The binder covers a patch of strands and adjoining loops on a DUF5753 domain-containing protein from the Terrabacteria group, a surface where glutamates lie among aromatic and small side chains. The binder is an antibody Fv, made of heavy and light variable domains. All structures here are computed models, and the binding outcomes are predictions drawn from them rather than measurements.

The target sequence is: MASLSSLFVAGPGGVMTDEVGVVTGDLELCTELSDDGKLSAAVRYEGAEEWYAVTGGSCVLADPRDHEQVHSLLLGILHRPDG

The starting design is: VH: EVQLVESGGGLVQPGGSLRLSCAASGFDFSFATMNWVRQAPGKGLEWVGEINIKQLDYTTHYAESVKGRFTISRDDSKNSLYLQMNSLKTEDTAVYYCARIAVIVLAGSSDDDYRAPWGQGTTVTVSS VL: DIVMTQTPLSLSVTPGQPASISCKSSQSLEGVFGNNALNWVLQKPGQSPQRLIYEASNRDSGVPDRFSGSGSGTDFTLKISRVEAEDVGVYYCMQRKKGLTFGQGTKLEIK

Modelled complex:
């Protein structure tokens, strides 16, 4: 089990989450890679206690070394200040 | 140390109103989803409702048994949680607790992130 | 709503003997990272509830290691390897995946 975490800003279109719907603003992305190769993504408001599952935010990685690159790609997609 | 202190309980007639308060300390209250939980005499624990953080516009959710009659609010500047209870019924007689309970917690989070202290509660008695 | 069902509803245990409490949820409590949103809470006589186990299997600070939690998805178990007098009270399982709901409680008494 490995995890990566990064701060980012979600623009007005936001991030769809399973628990609370769309979240916007100053967020933190966490991705965890399980031992069986499943990657899962969650976000929270920066500093908040609760994390929310990114809707559609899971996949299976053939190579665990790709975890960091997938995390960075997700940040790039999600970090959209102007819609 | 995390502390939650409930107050405002008392004896009230059916149909009456009462406002409970919860003073929080020892954690960053403004970043915590807060809950009310109650326990009727001789019964189990029952969730009453929750209030989310400012970033979620302080949205609230309630158990069906209290929906429309109870209102949860918070004042982050005073680290305080409130429960306004209207149209009280005898079945609302209970000890009321405020609680800090996170929905999702990351694997490997510190023990402090998972603390869920309960206060001593405040007793509401609804009777004629 | 997620329904939580506890069995048994009461236990009478001789000191030093083990105890086991089962909790079943109507929906999976597995979260996004594989963690289970299931807590065990003890209410000792005349006291407020206190958390014993979080995320199905993690002991809270100060909880003796004779308490252990296990299970995943919909089936969870709390075990006490050797019951002591201070363990008397009512044990609740509690889900925190969607809202909060509690099991009915299991009253533990010393025989």

Numbering runs sequentially along each chain, not by an antibody scheme, and binder residues are always marked heavy or light. At the start, the heavy chain mainly covers the target stretch from Tyr45 to Tyr52, while light CDR1 lies over the strands bearing target Cys30, Glu32, Ser40 and Ala42. Each design is made from, and compared with, the best so far, called the incumbent.

What happens when heavy A32N in CDR1 is combined with heavy I53T in CDR2? The design is predicted to bind far worse. In the incumbent, heavy Ala32 grazes target Glu49 and heavy Ile53 rests against target Tyr45. The new complex cannot be modeled reliably, so its contacts offer no explanation, and neither substitution can be blamed alone.

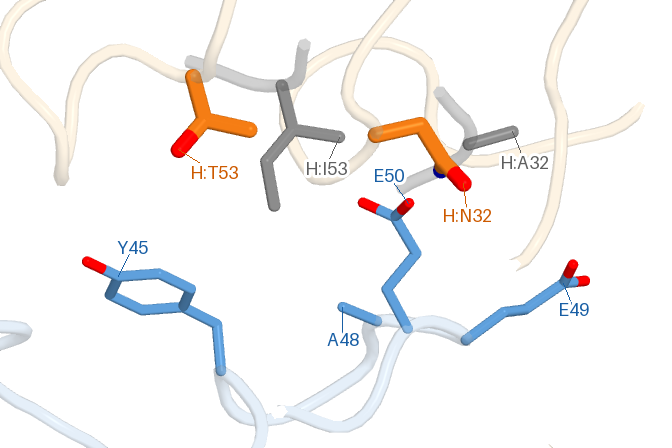
Heavy A32N and I53T are shown with target Tyr45, Ala48, Glu49 and Glu50, with old side chains in gray, new ones in orange and target residues in blue. Dashes in these pictures mark polar contacts in a single prediction; the description keeps to bonds found in a majority of the models.

Does heavy F27T, which removes an aromatic ring from CDR1, make a difference? Computed binding goes down. Heavy Phe27 only brushes target Glu49, and threonine makes no lasting contact, although other heavy residues gain contacts with target Glu49 and Glu50. The interface does not explain the loss; the ring may help support its own loop.

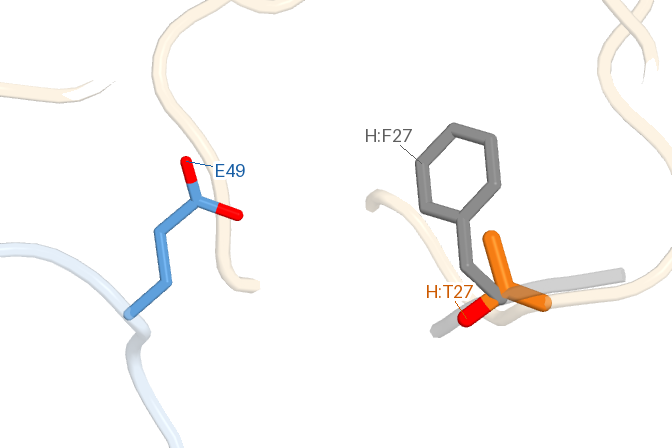
Heavy F27T is shown with target Glu49.

How does CDR3 respond to losing a side chain through heavy V103G? This design is predicted to bind better and becomes the incumbent. Valine leans against target Glu50, whereas glycine forms a backbone hydrogen bond to it. Removing a branched, nonpolar group plausibly lets the main chain approach this charged residue more comfortably.

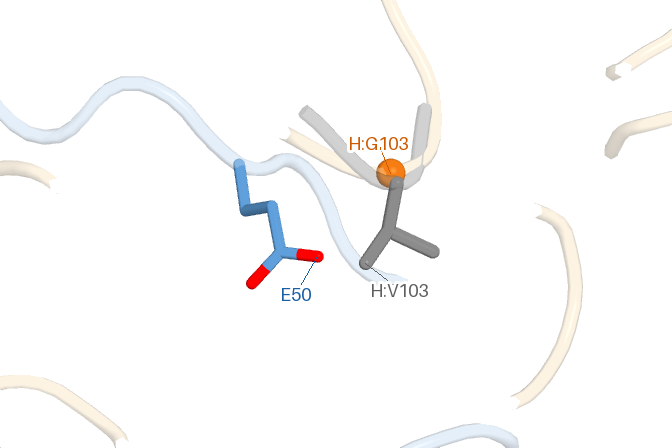
Heavy V103G is shown with target Glu50.

What does a positive charge in CDR1, light N35R, do? It is predicted to improve binding and is carried forward. Asparagine has no stable target partner, but the longer arginine makes a salt bridge with target Glu32. Light Arg96 also gains a salt bridge with target Glu50, and light Val32 settles against target Trp51 and Tyr52. Hydrogen bonds are lost from heavy Thr33 and heavy Gly103 to target Glu50, and from light Val32 to target Ser40. On this acidic surface, the new charge pairing and packing appear to outweigh them.

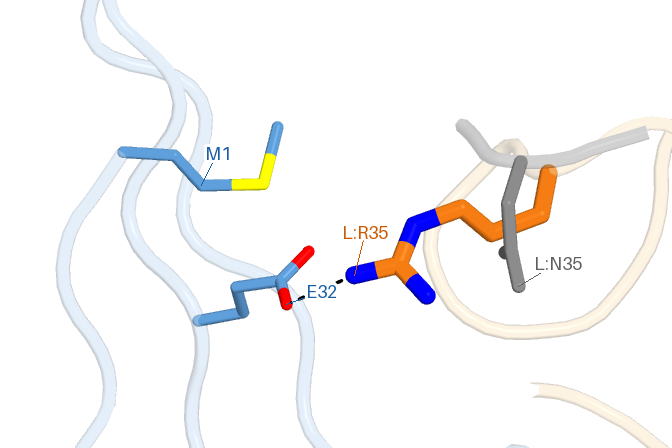
Light N35R is shown with target Met1 and Glu32.

Where do heavy Q55R in CDR2 and heavy G103Q in CDR3 lead? Predicted binding stays about the same, so the incumbent stands. Heavy Arg55 keeps glutamine's contact with target Tyr45 and adds a hydrogen bond to the backbone of target Thr24. Heavy Gln103 restores the backbone hydrogen bond to target Glu50, which glycine now only skims. Extra hydrogen bonds need not pay, perhaps because these groups already bond well to water.

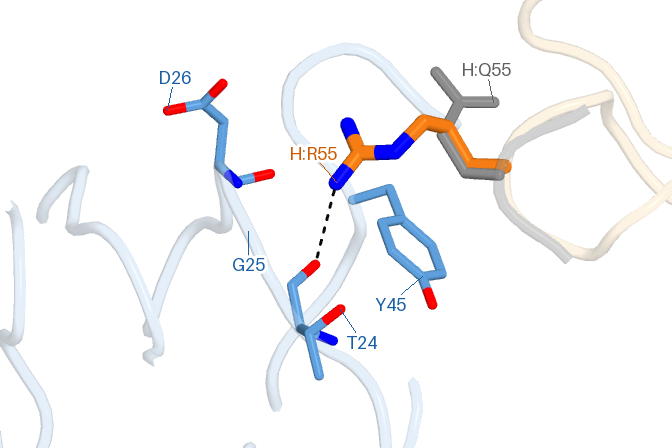
Heavy Q55R is shown with target Thr24, Gly25, Asp26 and Tyr45.

What about heavy G103L with heavy Y114R, both in CDR3? The design is predicted to bind more weakly. Heavy Gly103 and heavy Tyr114 have marginal contacts with target Glu50 and Glu49, respectively, and neither replacement holds a target contact. Their effects cannot be separated, but an arginine near an acidic patch evidently does not guarantee a salt bridge.

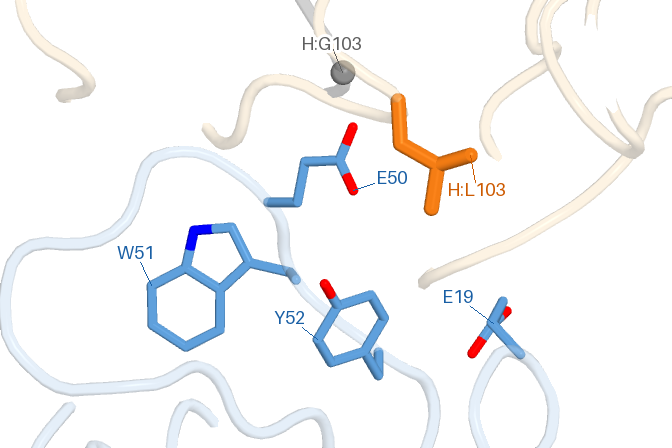
Heavy G103L is shown with target Glu19, Glu50, Trp51 and Tyr52.

Does shortening a CDR3 side chain with heavy L106V matter? Computed binding hardly moves, and leucine stays. Leucine touches target Cys30 and Trp51, while valine reaches only the tryptophan. Neighboring heavy Ala107 gains a backbone hydrogen bond to target Glu32, which may offset the lost packing.

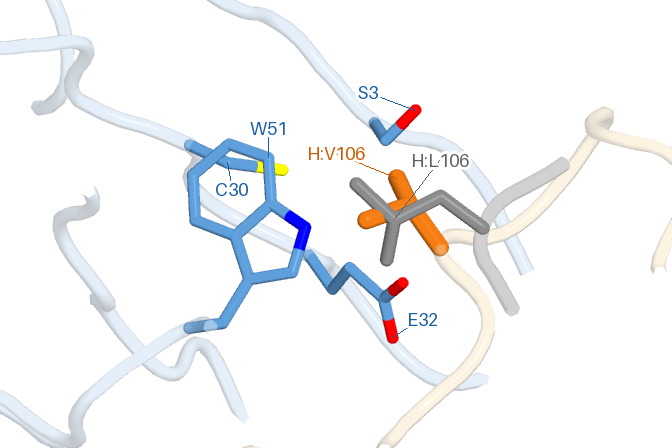
Heavy L106V is shown with target Ser3, Cys30, Glu32 and Trp51.

How do heavy F31V and light V32R, one in each CDR1, fare together? Computed binding goes down sharply. Heavy Val31 preserves phenylalanine's contacts with target Gly47 and Ala48 and its backbone bond with target Glu49. Light Arg32 keeps valine's contact with target Ala53 but loses target Trp51 and Tyr52. A long, charged side chain may suit that aromatic patch poorly, though the pair does not isolate the cause.

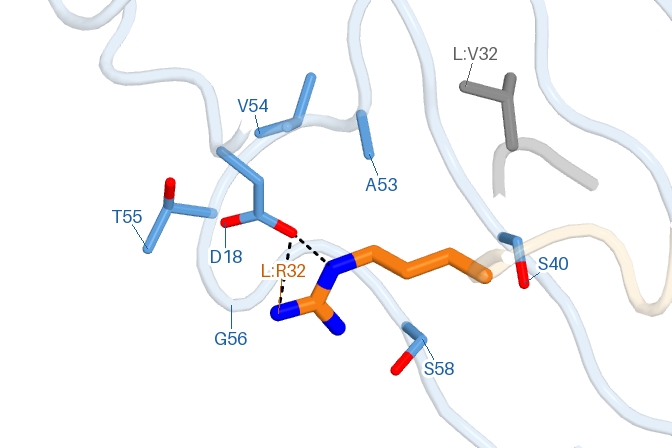
Light V32R is shown with target Asp18, Ser40, Ala53 and nearby residues, with the old binder laid onto the new pose.

And if that light position takes isoleucine, as light V32I? Predicted binding is essentially unchanged, and valine is retained. Both residues nestle against target Trp51, Tyr52 and Ala53, suggesting that either branched hydrophobic side chain fits and the extra carbon adds little.

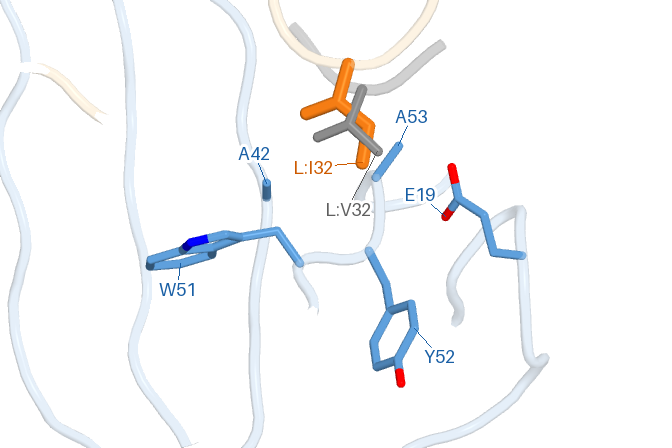
Light V32I is shown with target Trp51, Tyr52, Ala53 and nearby residues.

What follows from heavy F31G in CDR1 together with heavy L106P in CDR3? The design is predicted to bind more tightly, and both substitutions enter the incumbent. Heavy Gly31 gives up packing against target Gly47 and Ala48 but keeps the backbone bond with target Glu49, which needs no side chain. Heavy Pro106 retains leucine's contacts with target Cys30 and Trp51. Heavy Ala107 gains a backbone hydrogen bond to target Glu32, while light CDR1 loses touch with target Ala41 and Ala53. Proline may steady one loop and glycine may relax the other, but neither can take the credit alone.

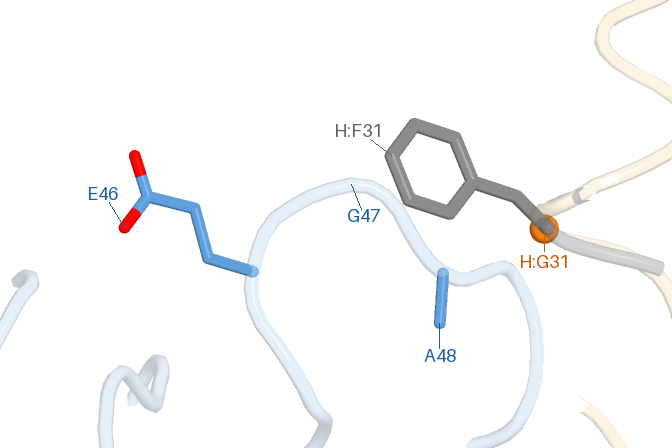
Heavy F31G is shown with target Glu46, Gly47 and Ala48.

How does the target receive heavy T33R in CDR1 with heavy G103N in CDR3? The pair is predicted to impair binding. Both old residues merely graze target Glu50. Arginine now forms a salt bridge with it, and asparagine makes hydrogen bonds with it and the backbone of target Trp51. However, light Arg96 loses its own bridge to target Glu50, and heavy Pro106 leaves target Cys30. The new interactions may simply displace more useful ones.

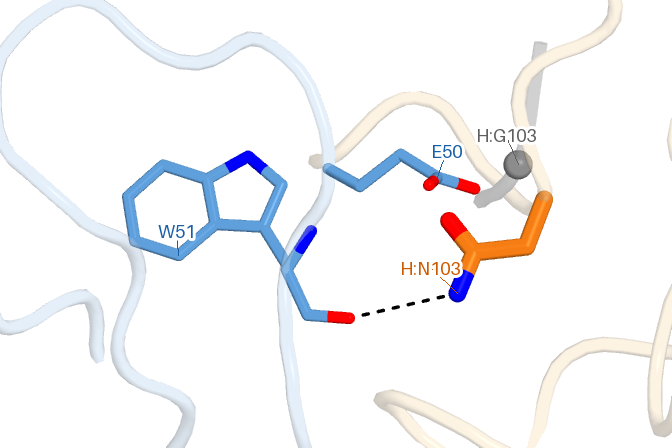
Heavy G103N is shown with target Glu50 and Trp51.

What does an aromatic ring in CDR2, heavy I53F, bring? The design is predicted to bind about as well as the incumbent, which remains. Phenylalanine keeps isoleucine's contact with target Tyr45 and extends to target Ala48 and Glu50, while heavy Gln55 gains a hydrogen bond to the backbone of target Glu46. The contacts do not explain why this broader footprint brings no gain.

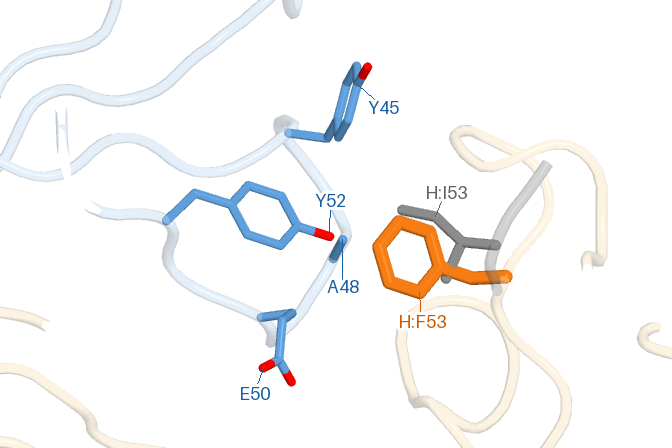
Heavy I53F is shown with target Tyr45, Ala48, Glu50 and Tyr52.

Do heavy T33N in CDR1 and heavy Y114W in CDR3 shift the balance? Computed binding stays level, and neither is kept. Heavy Asn33, like threonine, scarcely meets target Glu50. In this incumbent, heavy Tyr114 hydrogen-bonds to target Arg44 and lies against target Glu49, and tryptophan maintains neither contact. Those interactions may therefore be dispensable, unless the accompanying substitution compensates.

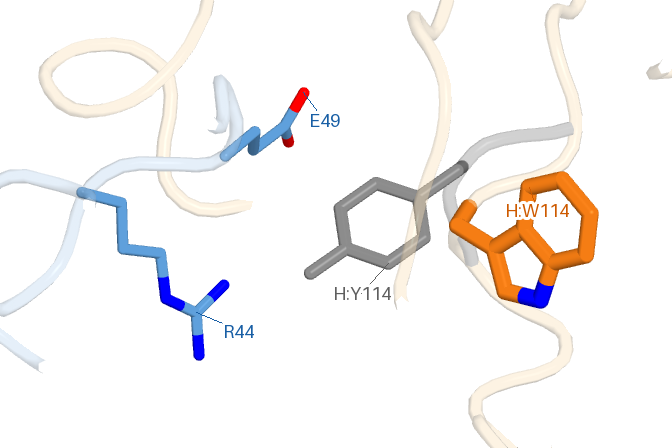
Heavy Y114W is shown with target Arg44 and Glu49.

What comes of exchanging one CDR1 ring for another with light F33H? The design is predicted to bind worse. Phenylalanine lies across target Cys30, Glu32, Ser40 and Ala42. Histidine keeps those contacts, adds target Ala41 and hydrogen-bonds to target Ser40. Burying a more polar ring probably costs more than the hydrogen bond returns.

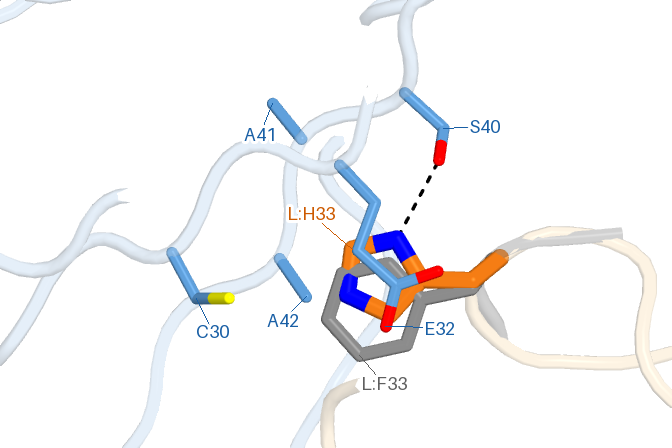
Light F33H is shown with target Cys30, Glu32, Ser40, Ala41 and Ala42.

Does a hydroxyl in CDR3, from heavy A107S, change anything? No real change in binding is predicted, so alanine stays. Both residues touch target Met1 and make backbone hydrogen bonds to target Ser3 and Glu32. These bonds do not use the binder's side chain, which may explain the tolerance.

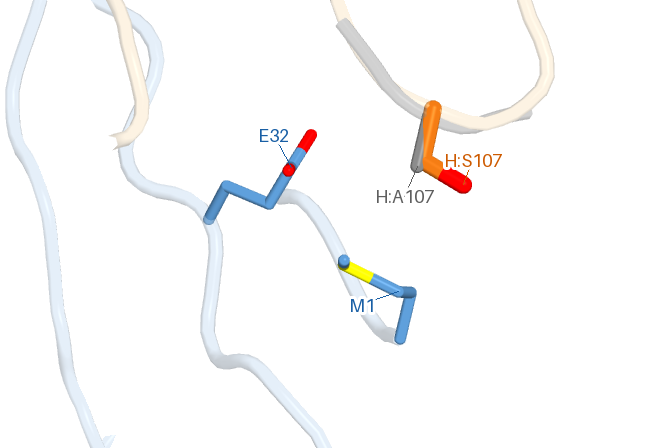
Heavy A107S is shown with target Met1 and Glu32.

How does a flexible amide perform in CDR1, as light F33Q? This design is predicted to bind far more weakly. Glutamine hydrogen-bonds to target Ser40 and the backbone of target Glu32, but loses the ring's contacts with target Cys30 and Ala42. Adjacent light Val32 also trades target Trp51 for Ala53. Polar bonds seem a poor replacement for nonpolar cover over these strands.

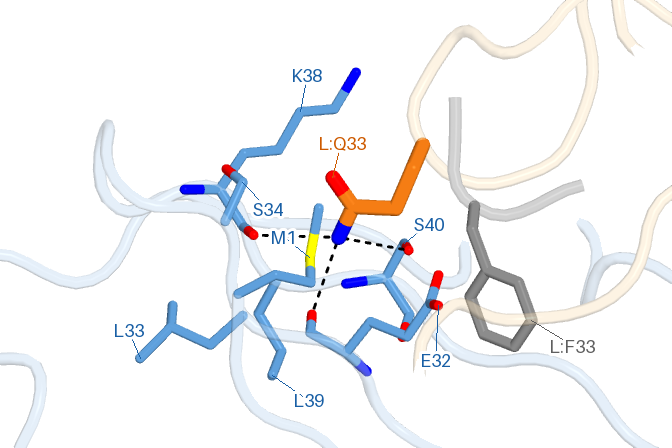
Light F33Q is shown with target Glu32, Ser40 and nearby residues.

What is the effect of a branched side chain in CDR3, heavy A107T? Computed binding is about the same, and the incumbent holds. Threonine preserves alanine's contacts with target Met1, Ser3 and Glu32 and adds another hydrogen bond to that glutamate. As with serine, the backbone appears to matter more than the hydroxyl.

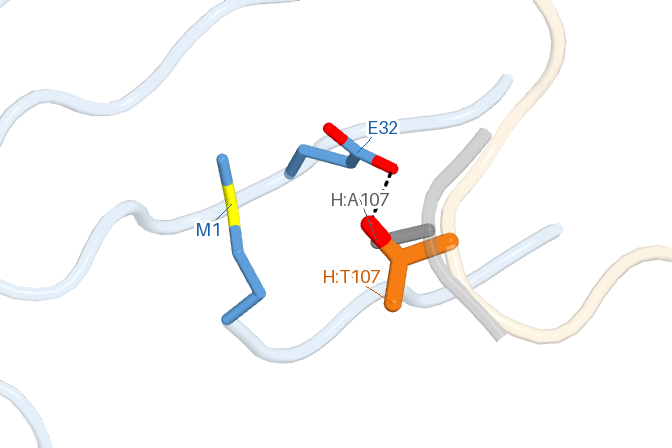
Heavy A107T is shown with target Met1 and Glu32.

What happens with a small polar residue in CDR1, light F33S? It is predicted to impair binding. Serine hydrogen-bonds to target Glu32 but gives up all the ring's packing. New contacts from heavy Pro106 to target Glu32 and from light Val32 to target Ala53 apparently do not compensate. Lost hydrophobic character fits all three replacements here, though the contacts do not establish why glutamine fares worst.

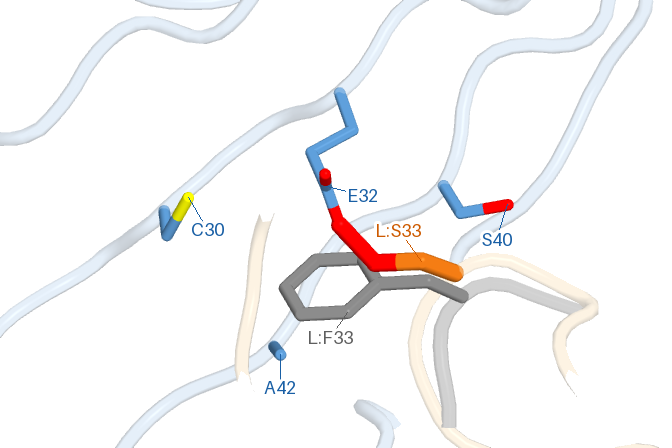
Light F33S is shown with target Cys30, Glu32, Ser40 and Ala42.

The best design in the series carries heavy F31G, V103G and L106P with light N35R. It is predicted to bind far better than the start, and its interface is modeled with confidence.

Its sequence is: VH: EVQLVESGGGLVQPGGSLRLSCAASGFDFSGATMNWVRQAPGKGLEWVGEINIKQLDYTTHYAESVKGRFTISRDDSKNSLYLQMNSLKTEDTAVYYCARIAGIVPAGSSDDDYRAPWGQGTTVTVSS VL: DIVMTQTPLSLSVTPGQPASISCKSSQSLEGVFGRNALNWVLQKPGQSPQRLIYEASNRDSGVPDRFSGSGSGTDFTLKISRVEAEDVGVYYCMQRKKGLTFGQGTKLEIK

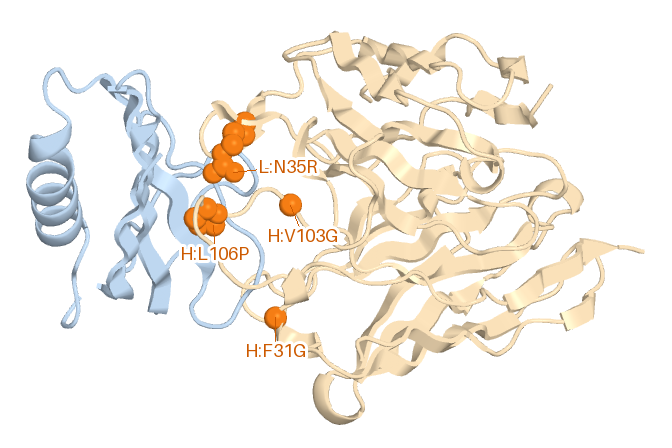
The whole final complex is shown with the target in pale blue, the binder in pale orange and the side chains that differ from the start as orange spheres.

Against this target, the predictions favor hydrophobic packing flanked by well-placed positive charges. The clearest preference is for phenylalanine at light 33, over target Cys30 and Ala42, with valine or isoleucine at light 32 beside target Trp51 and Tyr52. Heavy Ile53, Gln55 and Leu56 cover target Tyr45, and heavy 53 also accepts phenylalanine. Light Arg35, light Arg96 and heavy Arg100 pair with target Glu32, Glu50 and Glu49, respectively, although only the first is tested by substitution.

In the heavy loops, the predictions favor glycine at 103, the combination of glycine at 31 and proline at 106, and allow alanine, serine or threonine at 107, where the backbone bonds to the target. They argue against polar residues at light 33 and threonine at heavy 27. Paired substitutions also cast doubt on arginine at light 32, on heavy A32N with I53T, on heavy G103L with Y114R, and on a second arginine competing for target Glu50. Above all, they disfavor trading hydrophobic cover or an existing salt bridge for extra hydrogen bonds.